Antibody Fv variants against a bacterial DUF5615 protein

The target is a bacterial DUF5615 domain-containing protein, possibly one domain of a longer chain.

Target sequence: MKVLLDECVPRKFAALLPGHSVTTVVQAGWKGIANGELLKTASENFDVFISVDRNISFQLNVYAVPVAIIVIHSLSTRLKDIQKFAPAVLKILEQPLTKNFYHVGD

Starting Fv: VH: EVKLVESGGDLVKPGGSLKLSCAASGFTFDNYWMSWVRQTPDKRLEWVATIIFVGSPTYYPDSVKGRFTISRDNAKNTLYLQMSSLKSEDTAMYYCARGNSQLFYAMDYWGQGTTVTVSS VL: DIELTQSPSSLTVTAGEKVTMSCKSSQSLYYDDDDDATLTWYQQKPGQPPKLLIYWASTRDSGVPDRFTGSGSGRDFTLTISSVQAEDLAVYYCQNDDVKSSTFGAGTKLELK

Folding the sequences together gives this model.
């Protein structure tokens, strides 16, 4: 799948998602764009957005989510603290996805 | 067995137009960003254009912005570069290169190039 | 825009010698202290297109011999060939691979005596 990593997701997390085409918001030149506009812009090229922003569902209209969104719930966004969620993220990516929210972590 | 084959290079006069093609095979074309990079007679490498998976967004340096258009046809596994308002400084070998997502879009395969000469 | 200055412009060495070449950036090439730099090294042998050697400053591409080592961070990067072989005759280019402003160094030409 074509995966877009939110700005706050460590870039090296991409290396934990083999078999997928992973791009960061910074690599795409979309740094600083608000989530609603970002996802509309990204939907042409990406299937999935991965975020660490727990508030993203409150920021978006649930009826108009343009891509599948995976939210990683972690107290820290550092790679060493979120890398343990990569297997669960891979499982989600290996199934047919709907344009909805998926949640990983605690 | 990744292959990238450029074509369409020619001798043109200043102000002229030219369209380059790059035929891709041996990989899933639409999973890769694609770029044009040119090598001038003094052997300097200059990035010319990049296009991501579907056909937008596209990216250009100021030196060619407004004159060159990168495009792709994913059904035909072909990358294009439409060049217009050509100048003598556009004389170069033009390479097609793919950006590999697992290498943070480093250009891991380059074609053999096609030569564009702009001369009066 | 980011400028990359490569030095020296050329080197002539004997096979088996260690070679070090430099790429210096006008600006830092990371986004934070923990990220690897976006610096890439290419090898171009005579009559051939460039070939990827090193990405992310220090990671070798598949099939690149261990004698090639990329290092450095921030603004200062090096490519080292620990024991030069005849097939290493080439021009070596560094690149800052940025989607909005990709730039290449002018190259370092490696020749053998």
């Amino acid at each position: 799948m074509k995966v877009l990593l939110d700005e706050c997701v460590p870039r090296k997390f991409a290396a934990l998602l083999p078999g997928h085409s992973v791009t960061t918001v910074v690599q795409a030149g979309w740094k600083g764009i608000a989530n609603g506009e970002l996802l509309k812009t990204a939907s042409e090229n990406f299937d999935v957005f991965i975020s660490v922003d727990r508030n993203i569902s409150f920021q978006l209209n649930v009826y108009a989510v343009p891509v599948a969104i995976i939210v990683i719930h972690s107290l820290s966004t550092r790679l060493k603290d979120i890398q343990k969620f990569a297997p669960a993220v891979l499982k989600i990516l290996e199934q047919p996805l709907t344009k909805n929210f998926y949640h990983v972590g605690d | 067995e990744v292959k990238l084959v450029e074509s369409g290079g020619d001798l043109v006069k200043p102000g002229g137009s030219l369209k380059l093609s790059c035929a891709a095979s041996g990989f899933t074309f639409d999973n890769y960003w694609m770029s044009w990079v040119r090598q001038t007679p003094d052997k300097r490498l200059e990035w010319v254009a990049t296009i991501i998976f579907v056909g937008s967004p596209t990216y250009y340096p100021d030196s060619v912005k407004g004159r060159f258009t990168i495009s792709r046809d994913n059904a035909k596994n072909t990358l294009y570069l439409q060049m217009s308002s050509l100048k003598s400084e556009d004389t170069a070998m033009y390479y097609c290169a793919r950006g590999n997502s697992q290498l943070f879009y480093a250009m891991d395969y380059w074609g053999q190039g096609t030569t564009v000469t702009v001369s009066s | 825009d980011i400028e990359l200055t490569q030095s020296p412009s050329s080197l002539t060495v004997t096979a088996g010698e260690k070679v070090t070449m430099s790429c210096k950036s006008s600006q830092s090439l990371y986004y934070d202290d923990d990220d690897d730099a976006t610096l890439t090294w290419y090898q171009q042998k005579p009559g051939q297109p460039p070939k990827l050697l090193i990405y992310w400053a220090s990671t070798r591409d598949s099939g690149v011999p261990d004698r090639f080592t990329g290092s450095g961070s921030g603004r200062d990067f090096t490519l080292t060939i620990s024991s030069v072989q005849a097939e290493d005759l080439a021009v070596y280019y560094c690149q800052n691979d940025d989607v909005k402003s990709s730039t290449f160094g002018a190259g370092t030409k490696l020749e053998l005596k």

The site spans helical Arg11 and Lys12, a strand from Ser21 to Thr24, the following stretch from Val26 to Trp30, and a patch formed by Lys2, Asn45 and Phe46. Antibody residues are marked heavy or light and numbered sequentially along each chain; unmarked residues are the target's. All structures and outcomes here are model predictions, not measurements. Each variant is built on the best design so far, called the template.

1. Heavy V54H + L103G. Heavy Val54, in CDR-H2, rests against Glu44 and Asn45, while heavy Leu103, in CDR-H3, has no steady contact. In silico, affinity improves over the template, and both changes stay. Heavy His54 keeps a backbone hydrogen bond to Asn45, and heavy Gly103 bonds through its backbone to Val22 and Gln27. Shedding the leucine may let the loop approach more closely.

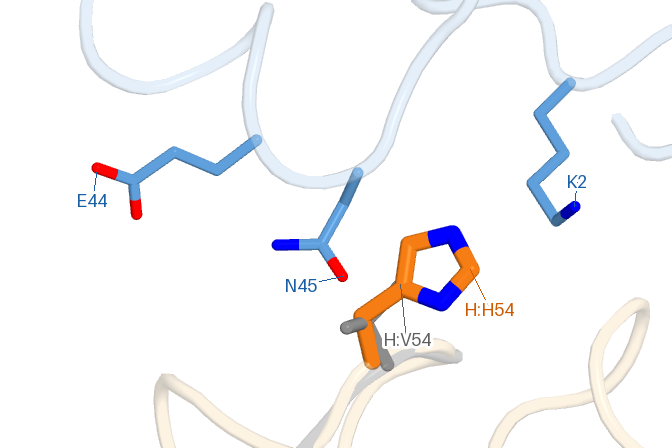
Heavy V54H beside Lys2, Glu44 and Asn45, with the old side chain gray, the new one orange and target residues blue. These views use one predicted model apiece and draw its polar contacts as dashes; the description keeps to bonds found in a majority of the models.

2. Heavy I52N + light D35L. Heavy Ile52 packs against Asn45 and Phe46; light Asp35 has no stable partner. With these changes, engagement will likely be severely impaired. No reliable pose emerges. Putting a polar amide against Phe46 is one plausible cost, though either change could be responsible.

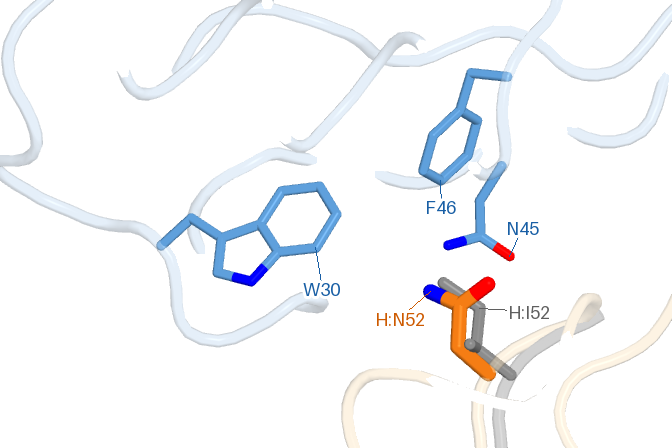
Heavy I52N near Trp30, Asn45 and Phe46.

3. Heavy S101N + Y105W. Heavy Ser101 lies on Ser21 and pairs backbones with Val22, while heavy Tyr105 grazes Gln27. Affinity will probably increase, and this becomes the template. Heavy Asn101 preserves the strand contacts, and heavy Trp105 settles against Gln27, perhaps because its broader ring fills a gap.

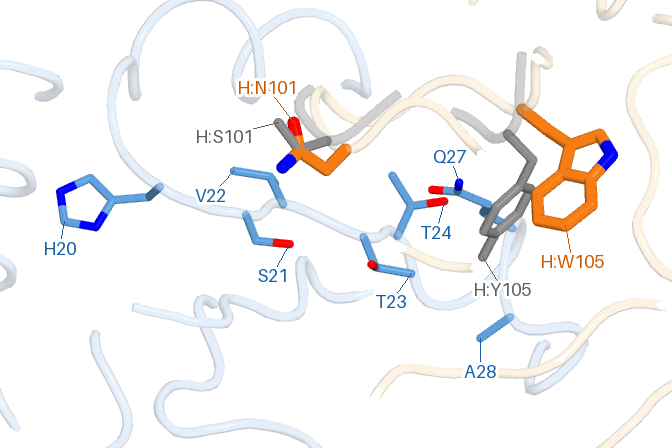
Heavy S101N + Y105W along Ser21, Val22, Thr23 and Gln27.

4. Heavy I52S + light Y31F. Heavy Ile52 covers Asn45 and Phe46, and light Tyr31, in CDR-L1, leans on Arg11 and Val26. Predicted binding versus the template: much weaker. Heavy Ser52 scarcely reaches Asn45, light Phe31 has no steady contact, and heavy Trp33 loses its hydrogen bond to Thr23. Lost packing in both chains may explain the drop.

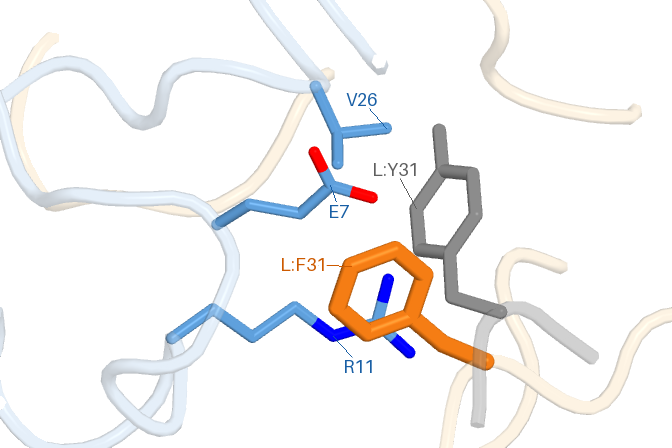
Light Y31F near Glu7, Arg11 and Val26.

5. Heavy N31L + F53D + H54S + light K100T. Heavy Asn31 bonds to Lys2 and Ser21, heavy Phe53 packs against Lys2, Asn45 and Phe46, heavy His54 holds Asn45, and light Lys100 engages Gly29. In silico, affinity falls far below the template's. The model cannot place this variant confidently. A carboxylate seems a poor substitute for a ring beside Phe46, but the changes cannot be separated.

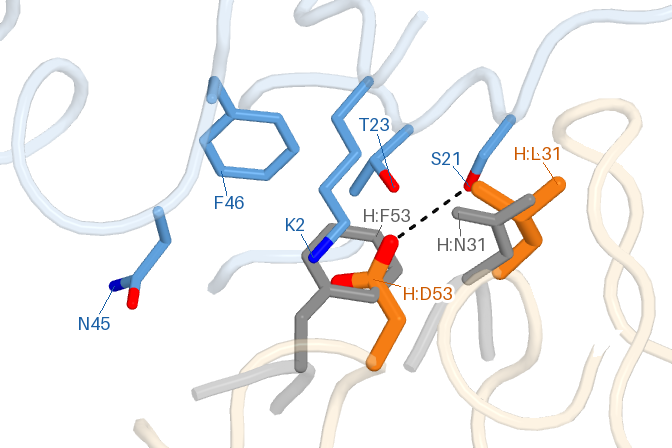
Heavy F53D + N31L near Lys2, Ser21, Asn45 and Phe46.

6. Heavy W33R + I52D + P57S + light Y31W. Heavy Trp33 touches Thr23 and Ala28, heavy Ile52 touches Asn45 and Phe46, heavy Pro57 meets Trp30, and light Tyr31 meets Arg11 and Val26. Engagement will likely suffer badly. The pose is again uncertain, possibly because so much nonpolar surface turns polar or charged.

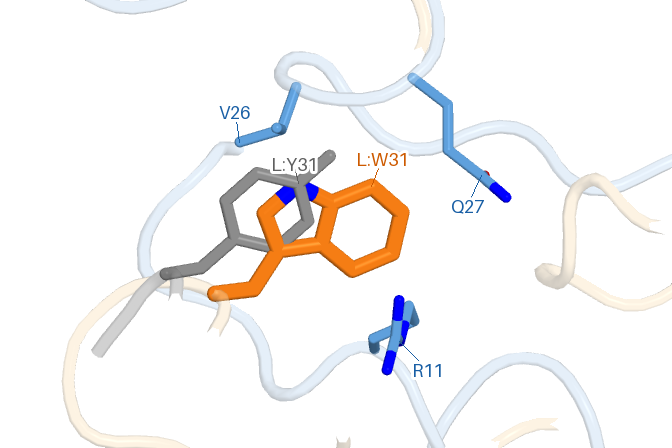
Light Y31W near Arg11, Val26 and Gln27.

7. Heavy G99L + light D98Y. Neither old residue, in CDR-H3 and CDR-L3 respectively, steadily touches the target. Affinity will probably rise, so both changes carry forward. Heavy Leu99 makes no lasting contact, and light Tyr98 only brushes Val26 and Gly29. Light Asp34 gains a salt bridge to Arg78, while heavy Gly103 loses its bond to Val22. The benefit may be indirect, through loop shape.

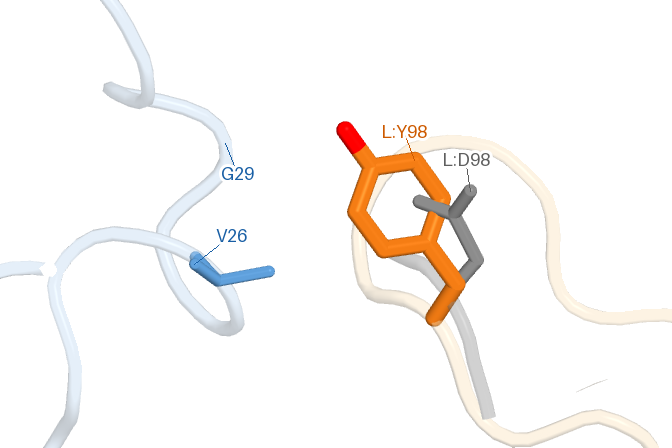
Light D98Y beside Val26 and Gly29.

8. Heavy N31D + F53N. Heavy Asn31 sits on Ser21, and heavy Phe53 on Lys2, Asn45 and Phe46. Computed binding against the template: far weaker. Heavy Asp30 and Asp31 form salt bridges with Lys2, but heavy Asn53 merely skims the patch. Charge pairing apparently cannot replace the ring's packing.

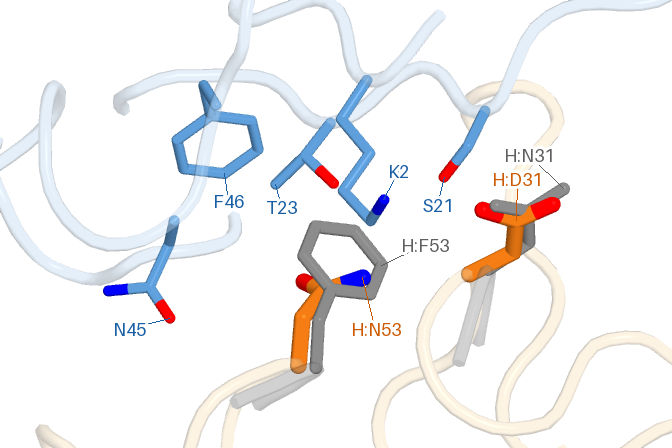
Heavy F53N + N31D near Lys2, Ser21, Asn45 and Phe46.

9. Heavy F53N + light Y98D. Heavy Phe53 fills the patch at Phe46, and light Tyr98 lightly touches Val26 and Gly29. In silico, affinity declines sharply. No dependable pose results. The change shared with variant 8, heavy F53N, is the likelier cause.

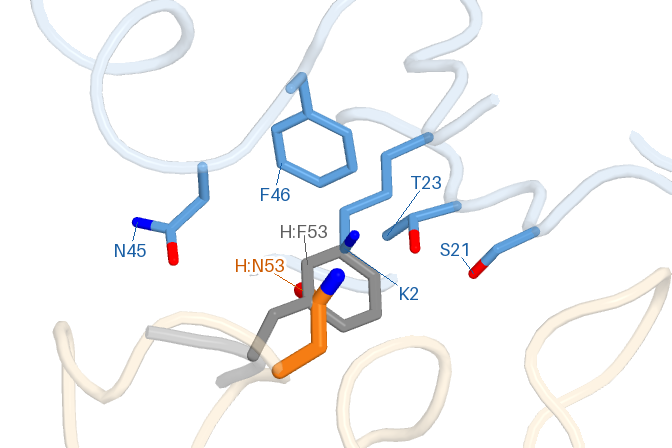
Heavy F53N, laid onto the template's pose, near Lys2, Asn45 and Phe46.

10. Heavy N101H + light W56Y. Heavy Asn101 bonds to Ser21 and Val22; light Trp56, in CDR-L2, lies against Arg11 and Lys12. Engagement will likely be impaired. Heavy His101 trades the Ser21 hydrogen bond for one to the His20 backbone, and light Tyr56 keeps the same partners. These contacts offer no clear explanation.

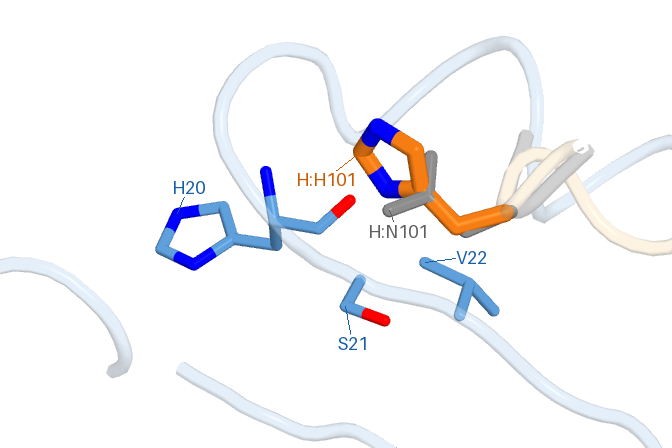
Heavy N101H beside His20, Ser21 and Val22.

11. Heavy F53Y + light D32G. Heavy Phe53 contacts Lys2, Asn45 and Phe46, while light Asp32 just reaches Glu7. Affinity will probably stay put, and the template stands. Heavy Tyr53 packs against Lys2, Ser21 and Phe46 and hydrogen-bonds to Thr23, although the light Asp34 bridge to Arg78 disappears. Retaining an aromatic ring seems to preserve the fit.

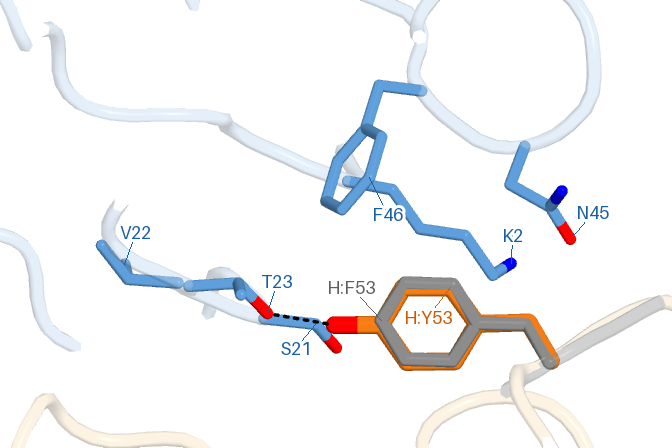
Heavy F53Y among Lys2, Ser21, Thr23 and Phe46.

12. Heavy N101Q + light D36E. Heavy Asn101 holds Ser21 and Val22, and light Asp36 bonds to Arg11 through its backbone and forms a salt bridge with Lys12. Predicted binding relative to the template: weaker. Heavy Gln101 hydrogen-bonds to Thr23 instead of Ser21, and light Glu36 keeps the bridge but loses the Arg11 bond. The longer side chains may fit less neatly.

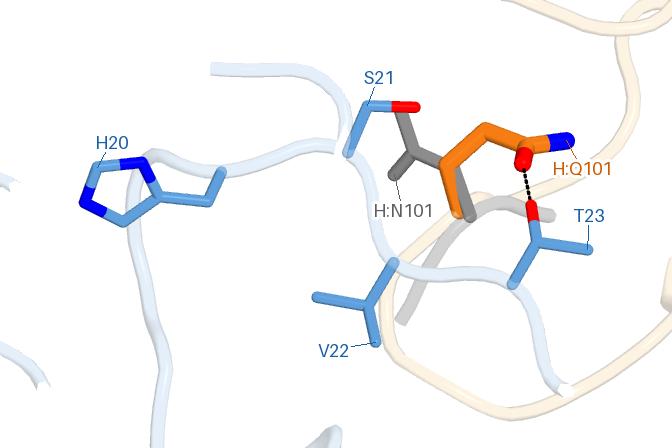
Heavy N101Q along Ser21, Val22 and Thr23.

13. Heavy G103R + light D35F. Heavy Gly103 passes close to Arg11, Ala14, Val22 and Gln27, and light Asp35 now forms a salt bridge with Arg11. In silico, affinity drops steeply. Neither new residue makes steady contact, and heavy Asn101 loses its backbone pairing with Val22. Arginine may crowd the loop and repel Arg11 just as an acidic partner is removed.

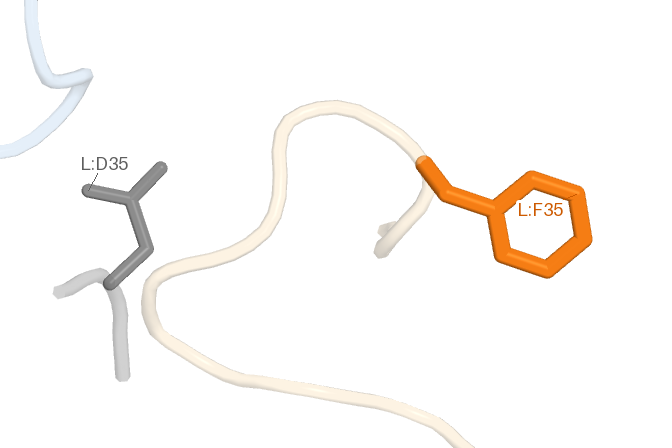
Light D35F, with the old binder laid onto the new pose and no target residue near enough to draw.

14. Heavy D30N + light D36S. Heavy Asp30 grazes Lys2; light Asp36 engages Arg11 and Lys12. Engagement will likely be preserved, and the template is unchanged. Heavy Asn30 bonds to Lys2 through its backbone, while light Ser36 has only faint contact. Neither charge appears essential.

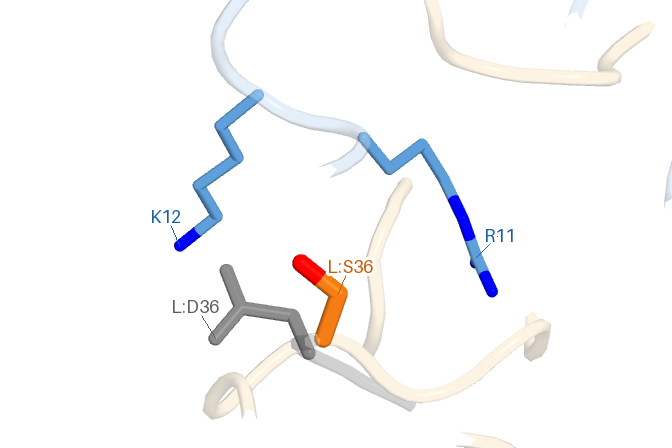
Light D36S near Arg11 and Lys12.

15. Heavy N31F + light Y98R. Heavy Asn31 rests on Ser21, and light Tyr98 brushes Val26 and Gly29. Affinity will probably hold level, so neither change is kept. Heavy Phe31 packs against Lys2 and Ser21, and light Arg98 has no steady partner. New bonds to Lys2 may offset those lost at Ala28, Gly29 and Arg78.

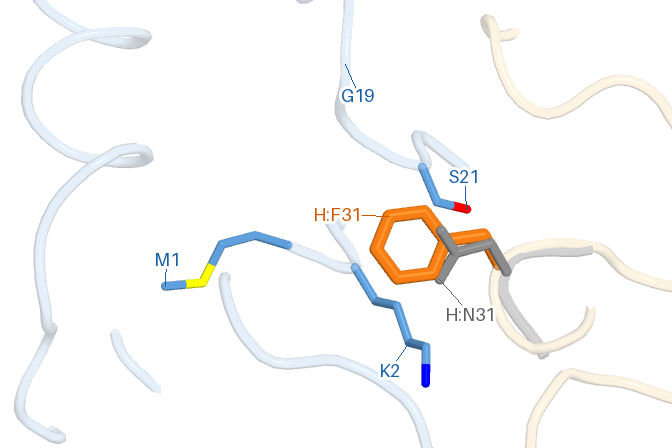
Heavy N31F beside Lys2 and Ser21.

16. Heavy F104P + light A37Y + T38S + K100I. Heavy Phe104 skims Gln27, light Ala37 and Thr38 skim Arg11, and light Lys100 packs against and bonds to Gly29. Modelled binding versus the template: stronger. All four changes are kept. Light Ser38 hydrogen-bonds to Arg11 and light Ile100 packs against Gln27 and Ala28, while heavy Pro104 and light Tyr37 remain marginal. Heavy Gln102 gains a backbone bond to Ala15, though light Asp36 loses its Lys12 bridge. The loops may be reseating, and no single change can take the credit.

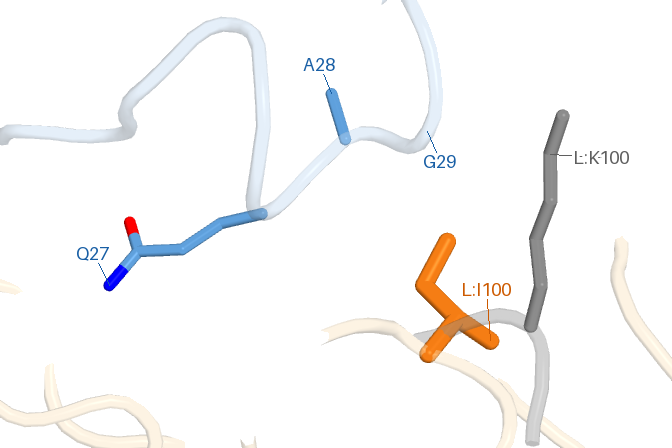
Light K100I beside Gln27, Ala28 and Gly29.

17. Heavy G103A + light S38Y. Heavy Gly103 bonds through its backbone to Gln27, and light Ser38 bonds to Arg11. In silico, affinity declines relative to the template. Heavy Ala103 has no steady contact, and light Tyr38 packs against Arg11 without the hydrogen bond. Both positions may have little spare room.

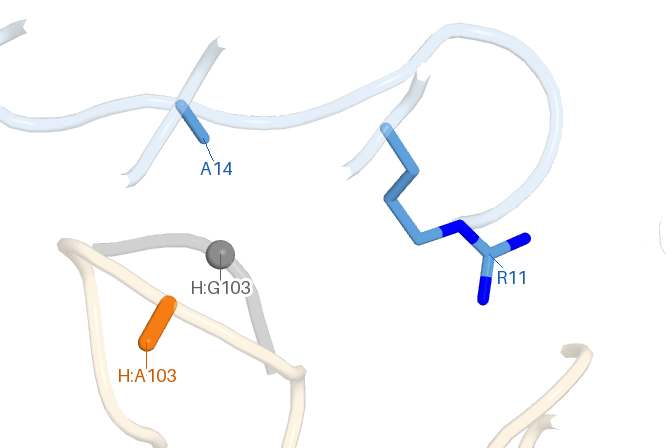
Heavy G103A near Arg11 and Ala14.

18. Heavy F53M + light S38F. Heavy Phe53 lies against Lys2, Asn45 and Phe46; light Ser38 holds Arg11. Engagement will likely be greatly impaired. Heavy Met53 misses Asn45, light Phe38 packs against Val26 instead of bonding to Arg11, and CDR-H3 loses backbone bonds to Ala15 and Gln27. A flexible chain may be no match for a ring, though the added light-chain bulk could also be responsible.

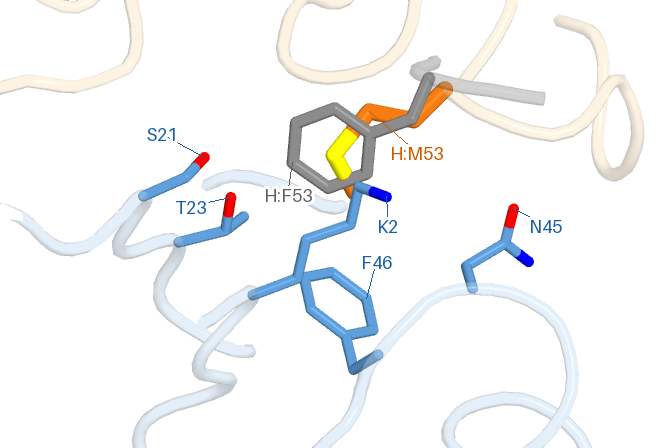
Heavy F53M near Lys2, Asn45 and Phe46.

Variant 16 is the best overall, predicted to bind far better than the starting Fv and with a confidently modelled interface. It carries heavy V54H + G99L + S101N + L103G + F104P + Y105W and light A37Y + T38S + D98Y + K100I.

Final Fv: VH: EVKLVESGGDLVKPGGSLKLSCAASGFTFDNYWMSWVRQTPDKRLEWVATIIFHGSPTYYPDSVKGRFTISRDNAKNTLYLQMSSLKSEDTAMYYCARLNNQGPWAMDYWGQGTTVTVSS VL: DIELTQSPSSLTVTAGEKVTMSCKSSQSLYYDDDDDYSLTWYQQKPGQPPKLLIYWASTRDSGVPDRFTGSGSGRDFTLTISSVQAEDLAVYYCQNDYVISSTFGAGTKLELK

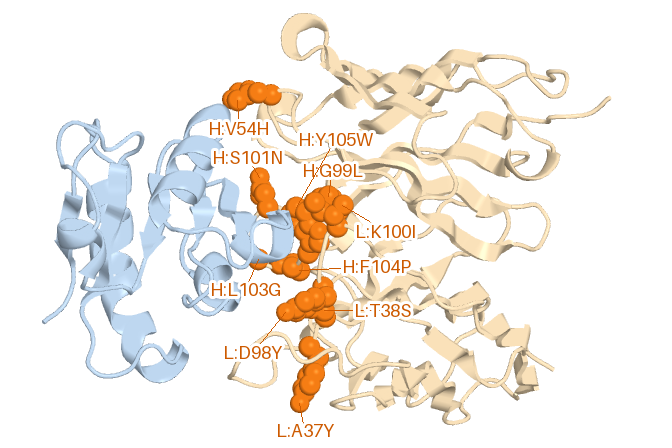
The final complex, with the target pale blue, the binder pale orange and side chains that differ from the start as orange spheres.

Since every variant combines changes, the preferences at single positions are inferences. At the Lys2, Asn45 and Phe46 patch, the predictions favor nonpolar heavy Ile52 and an aromatic ring, Phe or Tyr, at heavy 53. From Ser21 to Ala28, they favor compact heavy Asn101, glycine at heavy 103, tryptophan at heavy 33 and 105, and light Ile100. Around Arg11, they favor keeping light Tyr31 and Asp35, with a small hydrogen-bonding serine at light 38. Heavy 30 and 31 and light 32, 36 and 98 look more forgiving. The predictions argue against small polar or acidic residues at heavy 52 and 53, larger side chains at heavy 101 and 103, rings at light 38, and giving up packing for extra salt bridges.